Recognition of a secretion system sorting domain by an antibody Fv

A surface that mixes opposite charges with aromatic and aliphatic side chains poses a problem for a binder, which must cover the nonpolar groups while repaying the polar ones for the water they lose. Here that surface is formed by the strands and loops of a secretion system C-terminal sorting domain-containing protein from bacterial candidate phyla. All structures and binding effects below are computed, and none is measured.

Target sequence: MLVPVGREIVLMFNEASPSLTLRVYDPSGRQVDELHVPQTGGTVSWGEGYGAGVYFIRIEGDASATTQKVILIH

Starting Fv: VH: QVQLKESGPGLVAPSQSLSITCTVSGFSLSSQVVHWVRQPPGKGLEWLGMMLRSGRASYNSALKSRLSISKDNSKSQVFLKMNSLQTDDTAMYYCASDVITDGTTLEYWGQGTSVTVSS VL: DIVMTQSPSSLAMSVGQKVTMNCKSSQSLYESAFDNDLLAWYQQKPGQSPKLLIYFASTRVSGVPDRFIGSGSGTDFTLTISSVEAEDLADYFCQQYYSTTYTFGGGTKVEIK

Backbone model:
Amino acid sequence: MLVPVGREIVLMFNEASPSLTLRVYDPSGRQVDELHVPQTGGTVSWGEGYGAGVYFIRIEGDASATTQKVILIH
Amino acid sequence: QVQLKESGPGLVAPSQSLSITCTVSGFSLSSQVVHWVRQPPGKGLEWLGMMLRSGRASYNSALKSRLSISKDNSKSQVFLKMNSLQTDDTAMYYCASDVITDGTTLEYWGQGTSVTVSS
Amino acid sequence: DIVMTQSPSSLAMSVGQKVTMNCKSSQSLYESAFDNDLLAWYQQKPGQSPKLLIYFASTRVSGVPDRFIGSGSGTDFTLTISSVEAEDLADYFCQQYYSTTYTFGGGTKVEIK
Repeated sequence: MLVPVGREIVLMFNEASPSLTLRVYDPSGRQVDELHVPQTGGTVSWGEGYGAGVYFIRIEGDASATTQKVILIH
Repeated sequence: QVQLKESGPGLVAPSQSLSITCTVSGFSLSSQVVHWVRQPPGKGLEWLGMMLRSGRASYNSALKSRLSISKDNSKSQVFLKMNSLQTDDTAMYYCASDVITDGTTLEYWGQGTSVTVSS
Repeated sequence: DIVMTQSPSSLAMSVGQKVTMNCKSSQSLYESAFDNDLLAWYQQKPGQSPKLLIYFASTRVSGVPDRFIGSGSGTDFTLTISSVEAEDLADYFCQQYYSTTYTFGGGTKVEIK
């Protein structure tokens, strides 16, 4: 899969998705942010105030979780 | 250099509220996460929660109903509040932070502040 | 919550001996995105605050002596002190940071004979 790269990271969720928790991690595996996506879906933007570099976003639903590598640039 | 220092009341009566302040220097609270951890005398460590860079907080699920964590970036302070204290809340209370410099992971802890809950 | 179980609860060793302590988690701490286990080891000397020794199960923090060796994966982890020194008298705690609520093991007390 493509690695999202940008001045901000934009994630899109459809309306049928369950309520999700996004946990943002630095490269050492420590959590640096947490965001919540309502069941209605939509877009979530992340990255303002964070330094350029590699981050990982764990997307947690009811029964499963996936983690996405992302790259912030400035 | 990075420093964290906790300041609390020392002695608190049961059923009262605890307020502890963590004062930080050497980094901005907008750039780092600060954790709260406690340790009852002679016992192990218990994670209480964290203040995320964004100003959101995450809490120990067993204590969430009694805890509030907040910060004031301009004063370089993080606050822990715990309601409805009981004697088993007697512990050393610590704040700690990760500071990442040039790809190196470092972690700093305050010296702790002792809180005794007793009538 | 992920339960962390340490053994032994205490041990005593002479200077120069190898110290081995174990940590088990109630579920896997492996995170494929990092290709690492999200497990840390802390040292707490008497009267002091905890000090991070190891993260990612086996990565030493800068400045931590080479005699401290973290190993293991999944649910079973080990901290080894290859040749213990008098200054290593401390309690040692494992901690998972895989998911909140973060949890510590009960600790292993290391005494020097």

Numbering is sequential along each chain and follows no antibody scheme. At the outset, the heavy chain meets target Arg30, Val32, Asp33 and Tyr50, while the light chain covers the target's Pro27 to Gly29 loop and its strand residues Tyr25, Phe56, Arg58 and Thr67. Each variant is built on the running best, and its mutations are kept only where stated.

1. The first variant combines heavy-chain Ser54Gly with light-chain Glu31Tyr. The serine hydrogen-bonds to target Asp33, and the glutamate forms a salt bridge with target Arg58. As a binder, the variant likely ranks far above the start, and it becomes the running best. Gly54 bonds to Asp33 through its backbone, while Tyr31 lies against Arg58 and hydrogen-bonds to target Thr67. Light-chain Thr100 also reaches target Arg23. Either glycine's backbone freedom or tyrosine's broader contact could contribute.

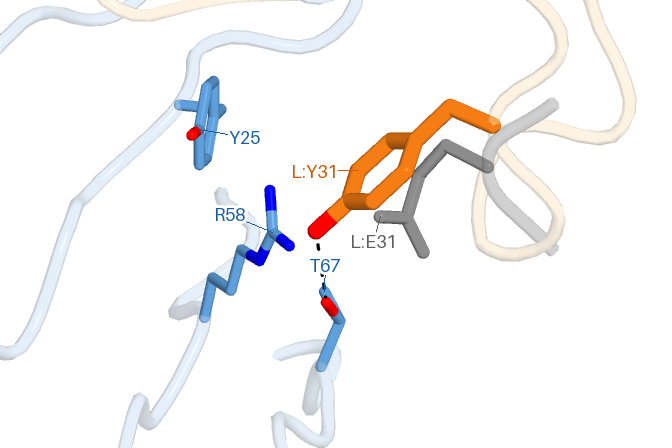
Light-chain Glu31Tyr, with the old side chain gray, the new one orange, and target Tyr25, Arg58 and Thr67 blue. Only one of the repeated predictions is pictured each time, with dashes for its possible hydrogen bonds; the description keeps to bonds found in a majority of the models.

2. Heavy-chain Leu52Arg + Asp98Met accompanies light-chain Phe34Asn + Phe56Leu. The leucine covers target Gln31 to Asp33, the aspartate pairs with target Arg30, and the rings share target Tyr25, Phe56 and the Pro27 to Gly29 loop. Computation predicts much weaker binding. No reliable pose emerges, plausibly because a salt bridge and two aromatic surfaces disappear together.

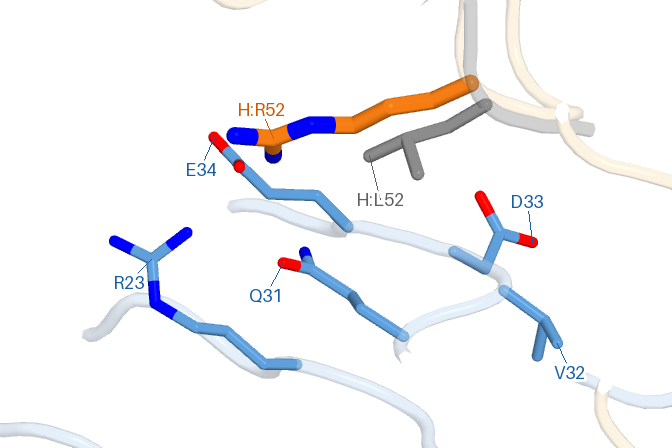
Heavy-chain Leu52Arg, overlaid on the earlier pose, with target Gln31, Val32 and Asp33.

3. Heavy-chain Glu107Asp + light-chain Tyr31Arg shortens an acid paired with target Arg30 and replaces the ring contacting target Arg58 and Thr67. Together they give a severely compromised predicted affinity. The complex cannot be placed with confidence. The new arginine may repel Arg58, and aspartate may fall short of Arg30.

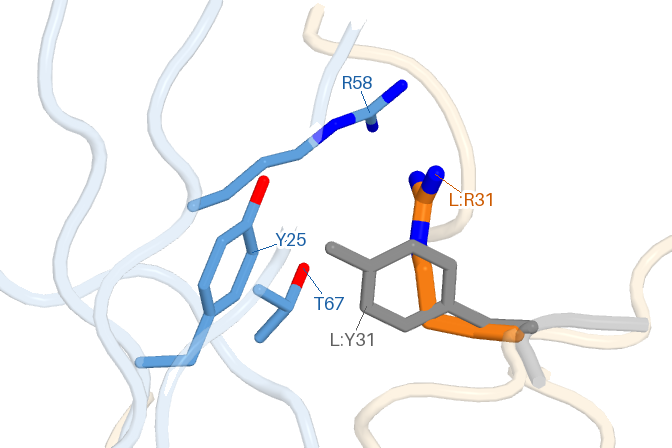
Light-chain Tyr31Arg, overlaid on the earlier pose, with target Tyr25, Arg58 and Thr67.

4. Heavy-chain Leu106Ile + light-chain Tyr102Asp alters two residues that graze target Arg30, the tyrosine also brushing target Gln31. Computed affinity turns out lower. Ile106 makes no lasting contact, and Asp102 only skims Arg30. Such faint contacts do not explain the loss.

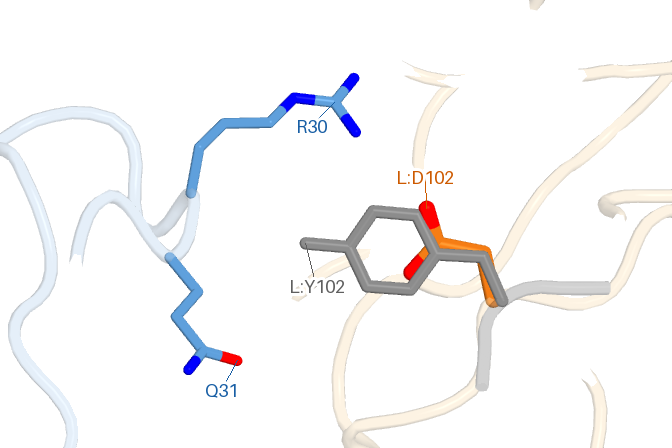
Light-chain Tyr102Asp beside target Arg30 and Gln31.

5. The heavy chain receives Ser31Thr + Leu52Phe + Arg53Tyr + Val99Thr. Ser31 grazes target Gly49, Leu52 covers target Gln31 to Asp33, and Val99 has no regular partner. Arg53 rests on target Tyr50 and shares a backbone hydrogen bond with target Val32. The modelled interface is likely better than that of the running best, and all four mutations are kept.

The pose shifts. Phe52 extends its reach to target Glu34, Tyr53 lies against target Val32 and Tyr50, and Thr99 makes a backbone hydrogen bond to target Arg30, which Thr31 brushes. Heavy-chain Gln32, Gly54 and Arg56 gain polar links to target Arg30, Tyr50 and Asp33, respectively. In exchange, Gly54 gives up its bond to Asp33, and heavy-chain Val33 and Met50 lose packing. The two rings may cover this surface more fully, although no single mutation can be credited.

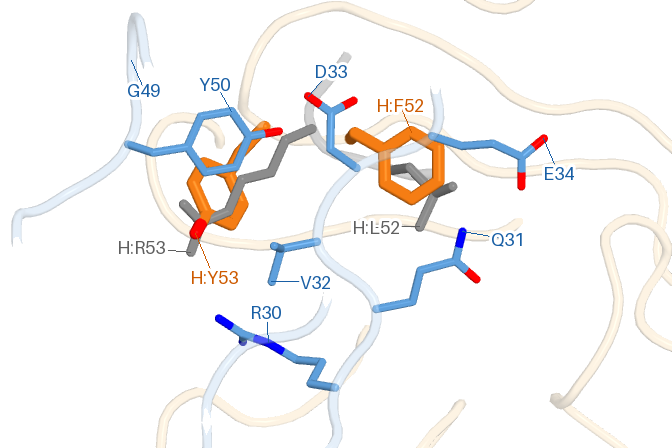
Heavy-chain Leu52Phe + Arg53Tyr with target Arg30 to Glu34, Gly49 and Tyr50.

6. Heavy-chain Val33Ile + light-chain Tyr31His enlarges a residue just touching target Gln31 and Val32 and exchanges the ring on target Tyr25, Arg58 and Thr67. Predicted binding deteriorates sharply, leaving no dependable pose. Histidine may span those three residues poorly, or isoleucine may crowd its neighbours.

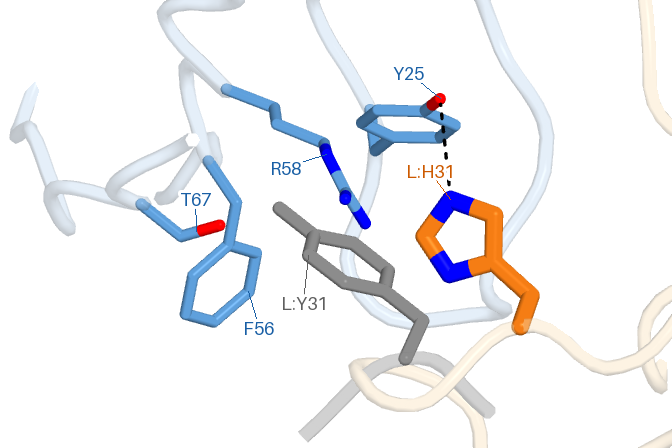
Light-chain Tyr31His among target Tyr25, Phe56, Arg58 and Thr67.

7. Heavy-chain Ser30Ala + Phe52Ile + Gly103Arg joins light-chain Phe56Ile. Phe52 covers target Gln31 to Glu34, and Gly103 bonds backbone to backbone with target Ser28. The serine grazes target Gly49, and the light-chain ring skims target Ser28 and Gly29. The variant is predicted to rank far below the running best. Its placement is uncertain, but arginine may not fit where glycine approaches so closely, and isoleucine offers less surface than Phe52.

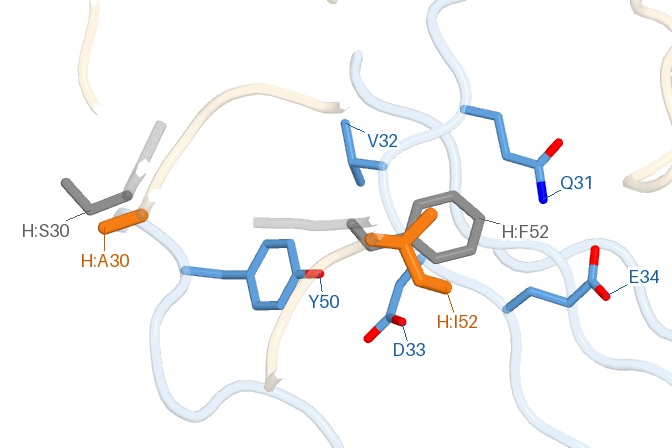
Heavy-chain Phe52Ile + Ser30Ala, overlaid on the earlier pose, with target Gln31 to Glu34 and Tyr50.

8. Light-chain Phe34Trp + Tyr98His exchanges two rings. Phe34 sits against target Tyr25, Pro27, Gly29 and Phe56, while Tyr98 meets target Arg58 through packing and a backbone hydrogen bond. The pair is predicted to weaken binding greatly, and no clear pose results. Tryptophan may be too bulky for its niche, or histidine may cover Arg58 less well.

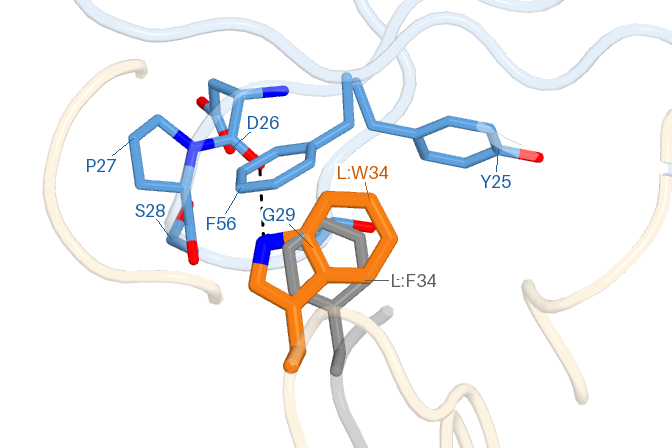
Light-chain Phe34Trp with target Tyr25 to Gly29 and Phe56.

9. Heavy-chain Tyr53Leu + light-chain Thr100Leu replaces the ring on target Val32 and Tyr50 and a hydrogen-bond partner of target Arg23. The two leucines give a much reduced modelled affinity. Their contacts cannot be assigned, but leucine supplies neither a flat face nor a hydroxyl, and either absence could matter.

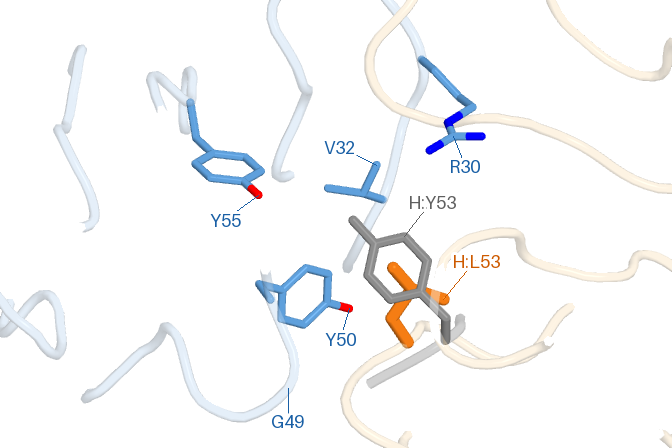
Heavy-chain Tyr53Leu, overlaid on the earlier pose, with target Val32, Gly49 and Tyr50.

10. Heavy-chain Ile100Ala + light-chain Tyr31Glu trims a residue grazing target Arg30 and restores the starting acid where tyrosine meets target Tyr25, Arg58 and Thr67. Predicted affinity turns out about unchanged, and the running best stands. Glu31 forms a salt bridge with Arg58 and hydrogen-bonds to Thr67. Light-chain Ala33, Phe34 and Ser99 gain contacts with target Phe56, Asp26 and Glu60, respectively. These interactions seem to compensate for the missing ring.

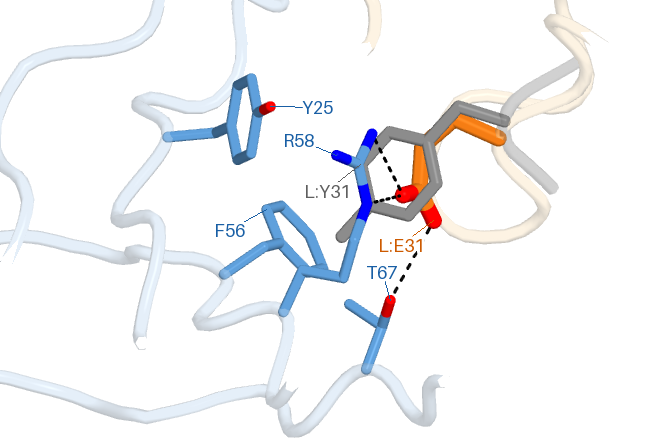
Light-chain Tyr31Glu among target Tyr25, Phe56, Arg58 and Thr67.

11. Heavy-chain Gln32Trp + Asp102Ser comes with light-chain Tyr31Thr + Tyr102His. Gln32 and Tyr102 hydrogen-bond to target Arg30 and Gln31, respectively. Asp102 brushes target Ser28, and Tyr31 spans target Tyr25, Arg58 and Thr67. The modelled interface is likely far worse than that of the running best. No trustworthy pose is found. Threonine may be too short to engage Arg58, and tryptophan may obstruct Arg30.

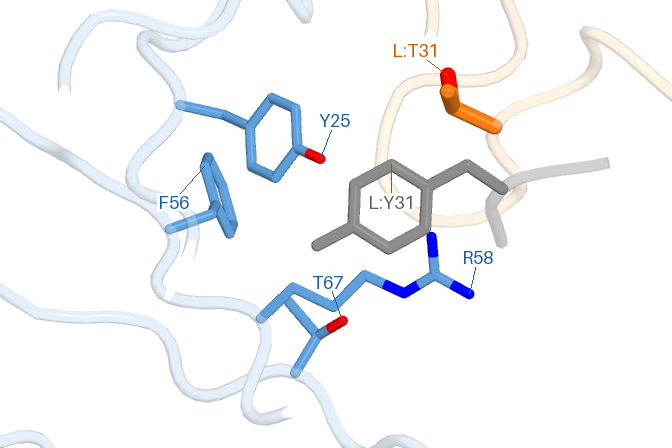
Light-chain Tyr31Thr beside target Tyr25, Phe56, Arg58 and Thr67.

12. Heavy-chain Arg56Trp + light-chain Tyr31Ser replaces an arginine that pairs with target Asp33 and leans on target Leu35, along with the ring over target Tyr25, Arg58 and Thr67. Expected binding deteriorates greatly, and the geometry is unresolved. The likely cost is shared, since tryptophan cannot form the salt bridge and serine offers Arg58 neither a ring nor a charge.

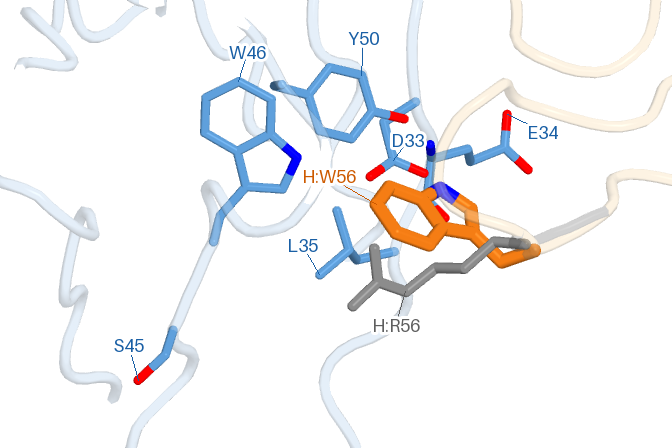
Heavy-chain Arg56Trp, overlaid on the earlier pose, with target Asp33, Leu35 and Trp46.

13. Heavy-chain Val33Asn + Ile100Ser changes two residues in glancing contact, the valine with target Gln31 and Val32 and the isoleucine with target Arg30. The variant is predicted to rank above the running best and replaces it. Asn33 hydrogen-bonds to the backbone of Gln31, while Ser100 has no stable partner. Light-chain Ser99 gains hydrogen bonds to target Arg58 and Glu60. The amide plausibly helps by satisfying a backbone group as valine cannot, though its effect is not isolated.

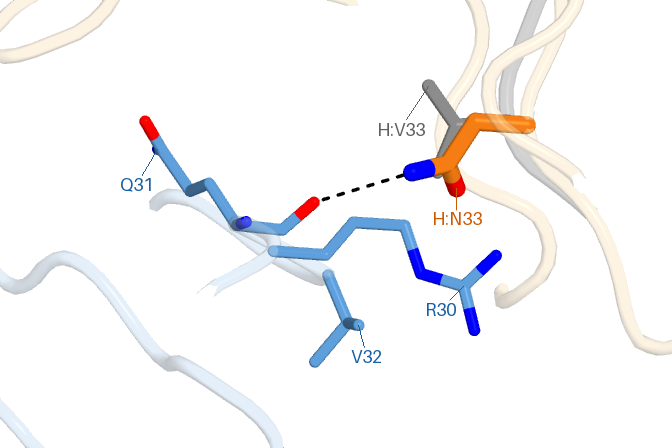
Heavy-chain Val33Asn with target Arg30, Gln31 and Val32.

14. The light chain receives Tyr31Phe + Asp37Asn + Thr101Pro + Tyr102Phe. The tyrosines hydrogen-bond to target Thr67 and Gln31, respectively, and the other two residues have no lasting target contact. Computation predicts little change in binding, so the running best stays. Both bonds vanish, as does that from heavy-chain Gly54 to target Tyr50. However, Phe31 still covers target Tyr25, Arg58 and Thr67, and light-chain Ala33 gains target Phe56. The two hydroxyls appear dispensable here.

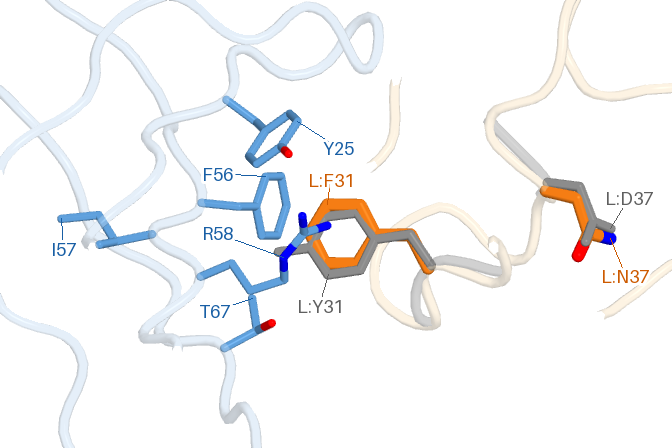
Light-chain Tyr31Phe + Asp37Asn with target Tyr25, Phe56, Arg58 and Thr67.

15. Heavy-chain Ser30Thr + light-chain Ser99Arg alters one serine grazing target Gly49 and another bonded to target Arg58 and Glu60. The pair gives a roughly conserved predicted affinity and is not kept. Thr30 has no steady partner, and Arg99 rests against target Arg23, which perhaps offsets the lost hydrogen bonds.

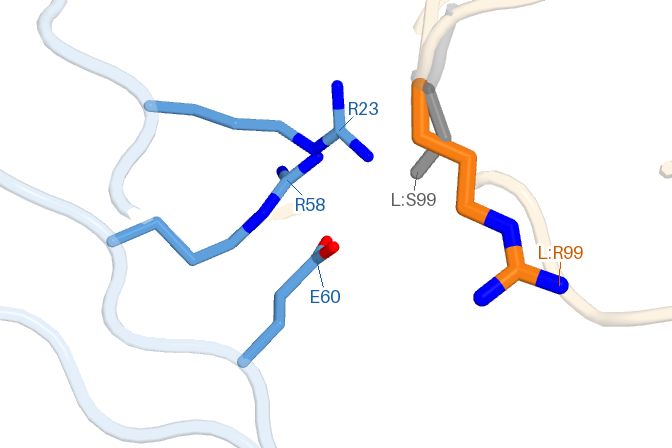
Light-chain Ser99Arg with target Arg23, Arg58 and Glu60.

16. Heavy-chain Asp102Glu + light-chain Tyr98Phe lengthens an acid brushing target Ser28 and removes the hydroxyl from a ring lying on target Arg58. Computed affinity turns out essentially unchanged, and the running best remains. Phe98 retains that packing and the backbone hydrogen bonds to target Tyr25 and Arg58, none of which should need a hydroxyl. Glu102 makes no lasting contact. Heavy-chain Asp98 gains a salt bridge to target Arg30, while heavy-chain Gly54 loses its bond to target Tyr50.

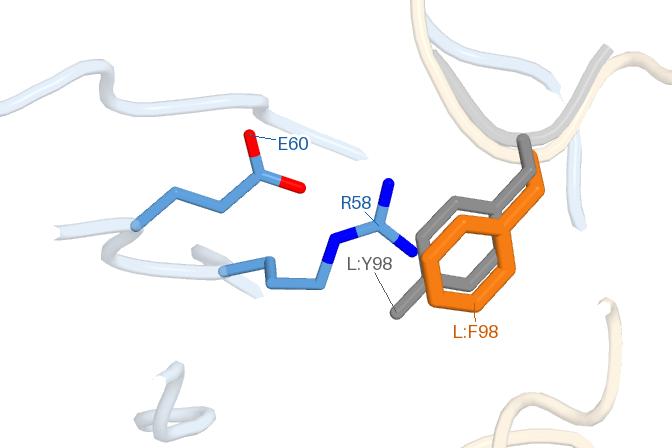
Light-chain Tyr98Phe beside target Arg58 and Glu60.

The best design overall is variant 13, which has a confidently modelled interface and is predicted to bind far better than the start. It carries heavy-chain Ser31Thr + Val33Asn + Leu52Phe + Arg53Tyr + Ser54Gly + Val99Thr + Ile100Ser and light-chain Glu31Tyr.

Final sequence: VH: QVQLKESGPGLVAPSQSLSITCTVSGFSLSTQNVHWVRQPPGKGLEWLGMMFYGGRASYNSALKSRLSISKDNSKSQVFLKMNSLQTDDTAMYYCASDTSTDGTTLEYWGQGTSVTVSS VL: DIVMTQSPSSLAMSVGQKVTMNCKSSQSLYYSAFDNDLLAWYQQKPGQSPKLLIYFASTRVSGVPDRFIGSGSGTDFTLTISSVEAEDLADYFCQQYYSTTYTFGGGTKVEIK

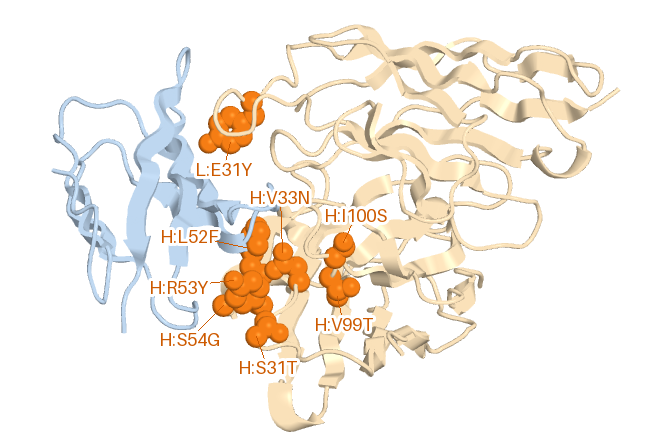
The final complex, with the target pale blue, the binder pale orange, and side chains that differ from the start as orange spheres.

In the heavy chain, the predictions favor aromatic rings at 52 and 53 over target Gln31 to Glu34 and Tyr50, followed by glycine at 54. Around these they favor matched polar groups: heavy-chain Gln32 and Asp98 at target Arg30, Asn33 at the backbone of target Gln31, and Arg56 opposite target Asp33.

In the light chain, they favor Phe34 against target Tyr25, Pro27, Gly29 and Phe56, and tyrosine or phenylalanine at 31, 98 and 102. Glutamate also serves at 31, where it can pair with target Arg58. Light-chain Ser99 and Thr100 add hydrogen bonds to the charged strands, although the serine appears replaceable.

Because every variant carries several mutations, the warnings are inferences. The predictions disfavor arginine, histidine, threonine or serine at light-chain 31, asparagine or tryptophan at light-chain 34, and histidine or aspartate in place of the rings at light-chain 98 or 102 where tried. In the heavy chain, they argue against trading the rings at 52 and 53 for aliphatic groups, adding bulk at Gln32 or Gly103, and removing the charge of Arg56.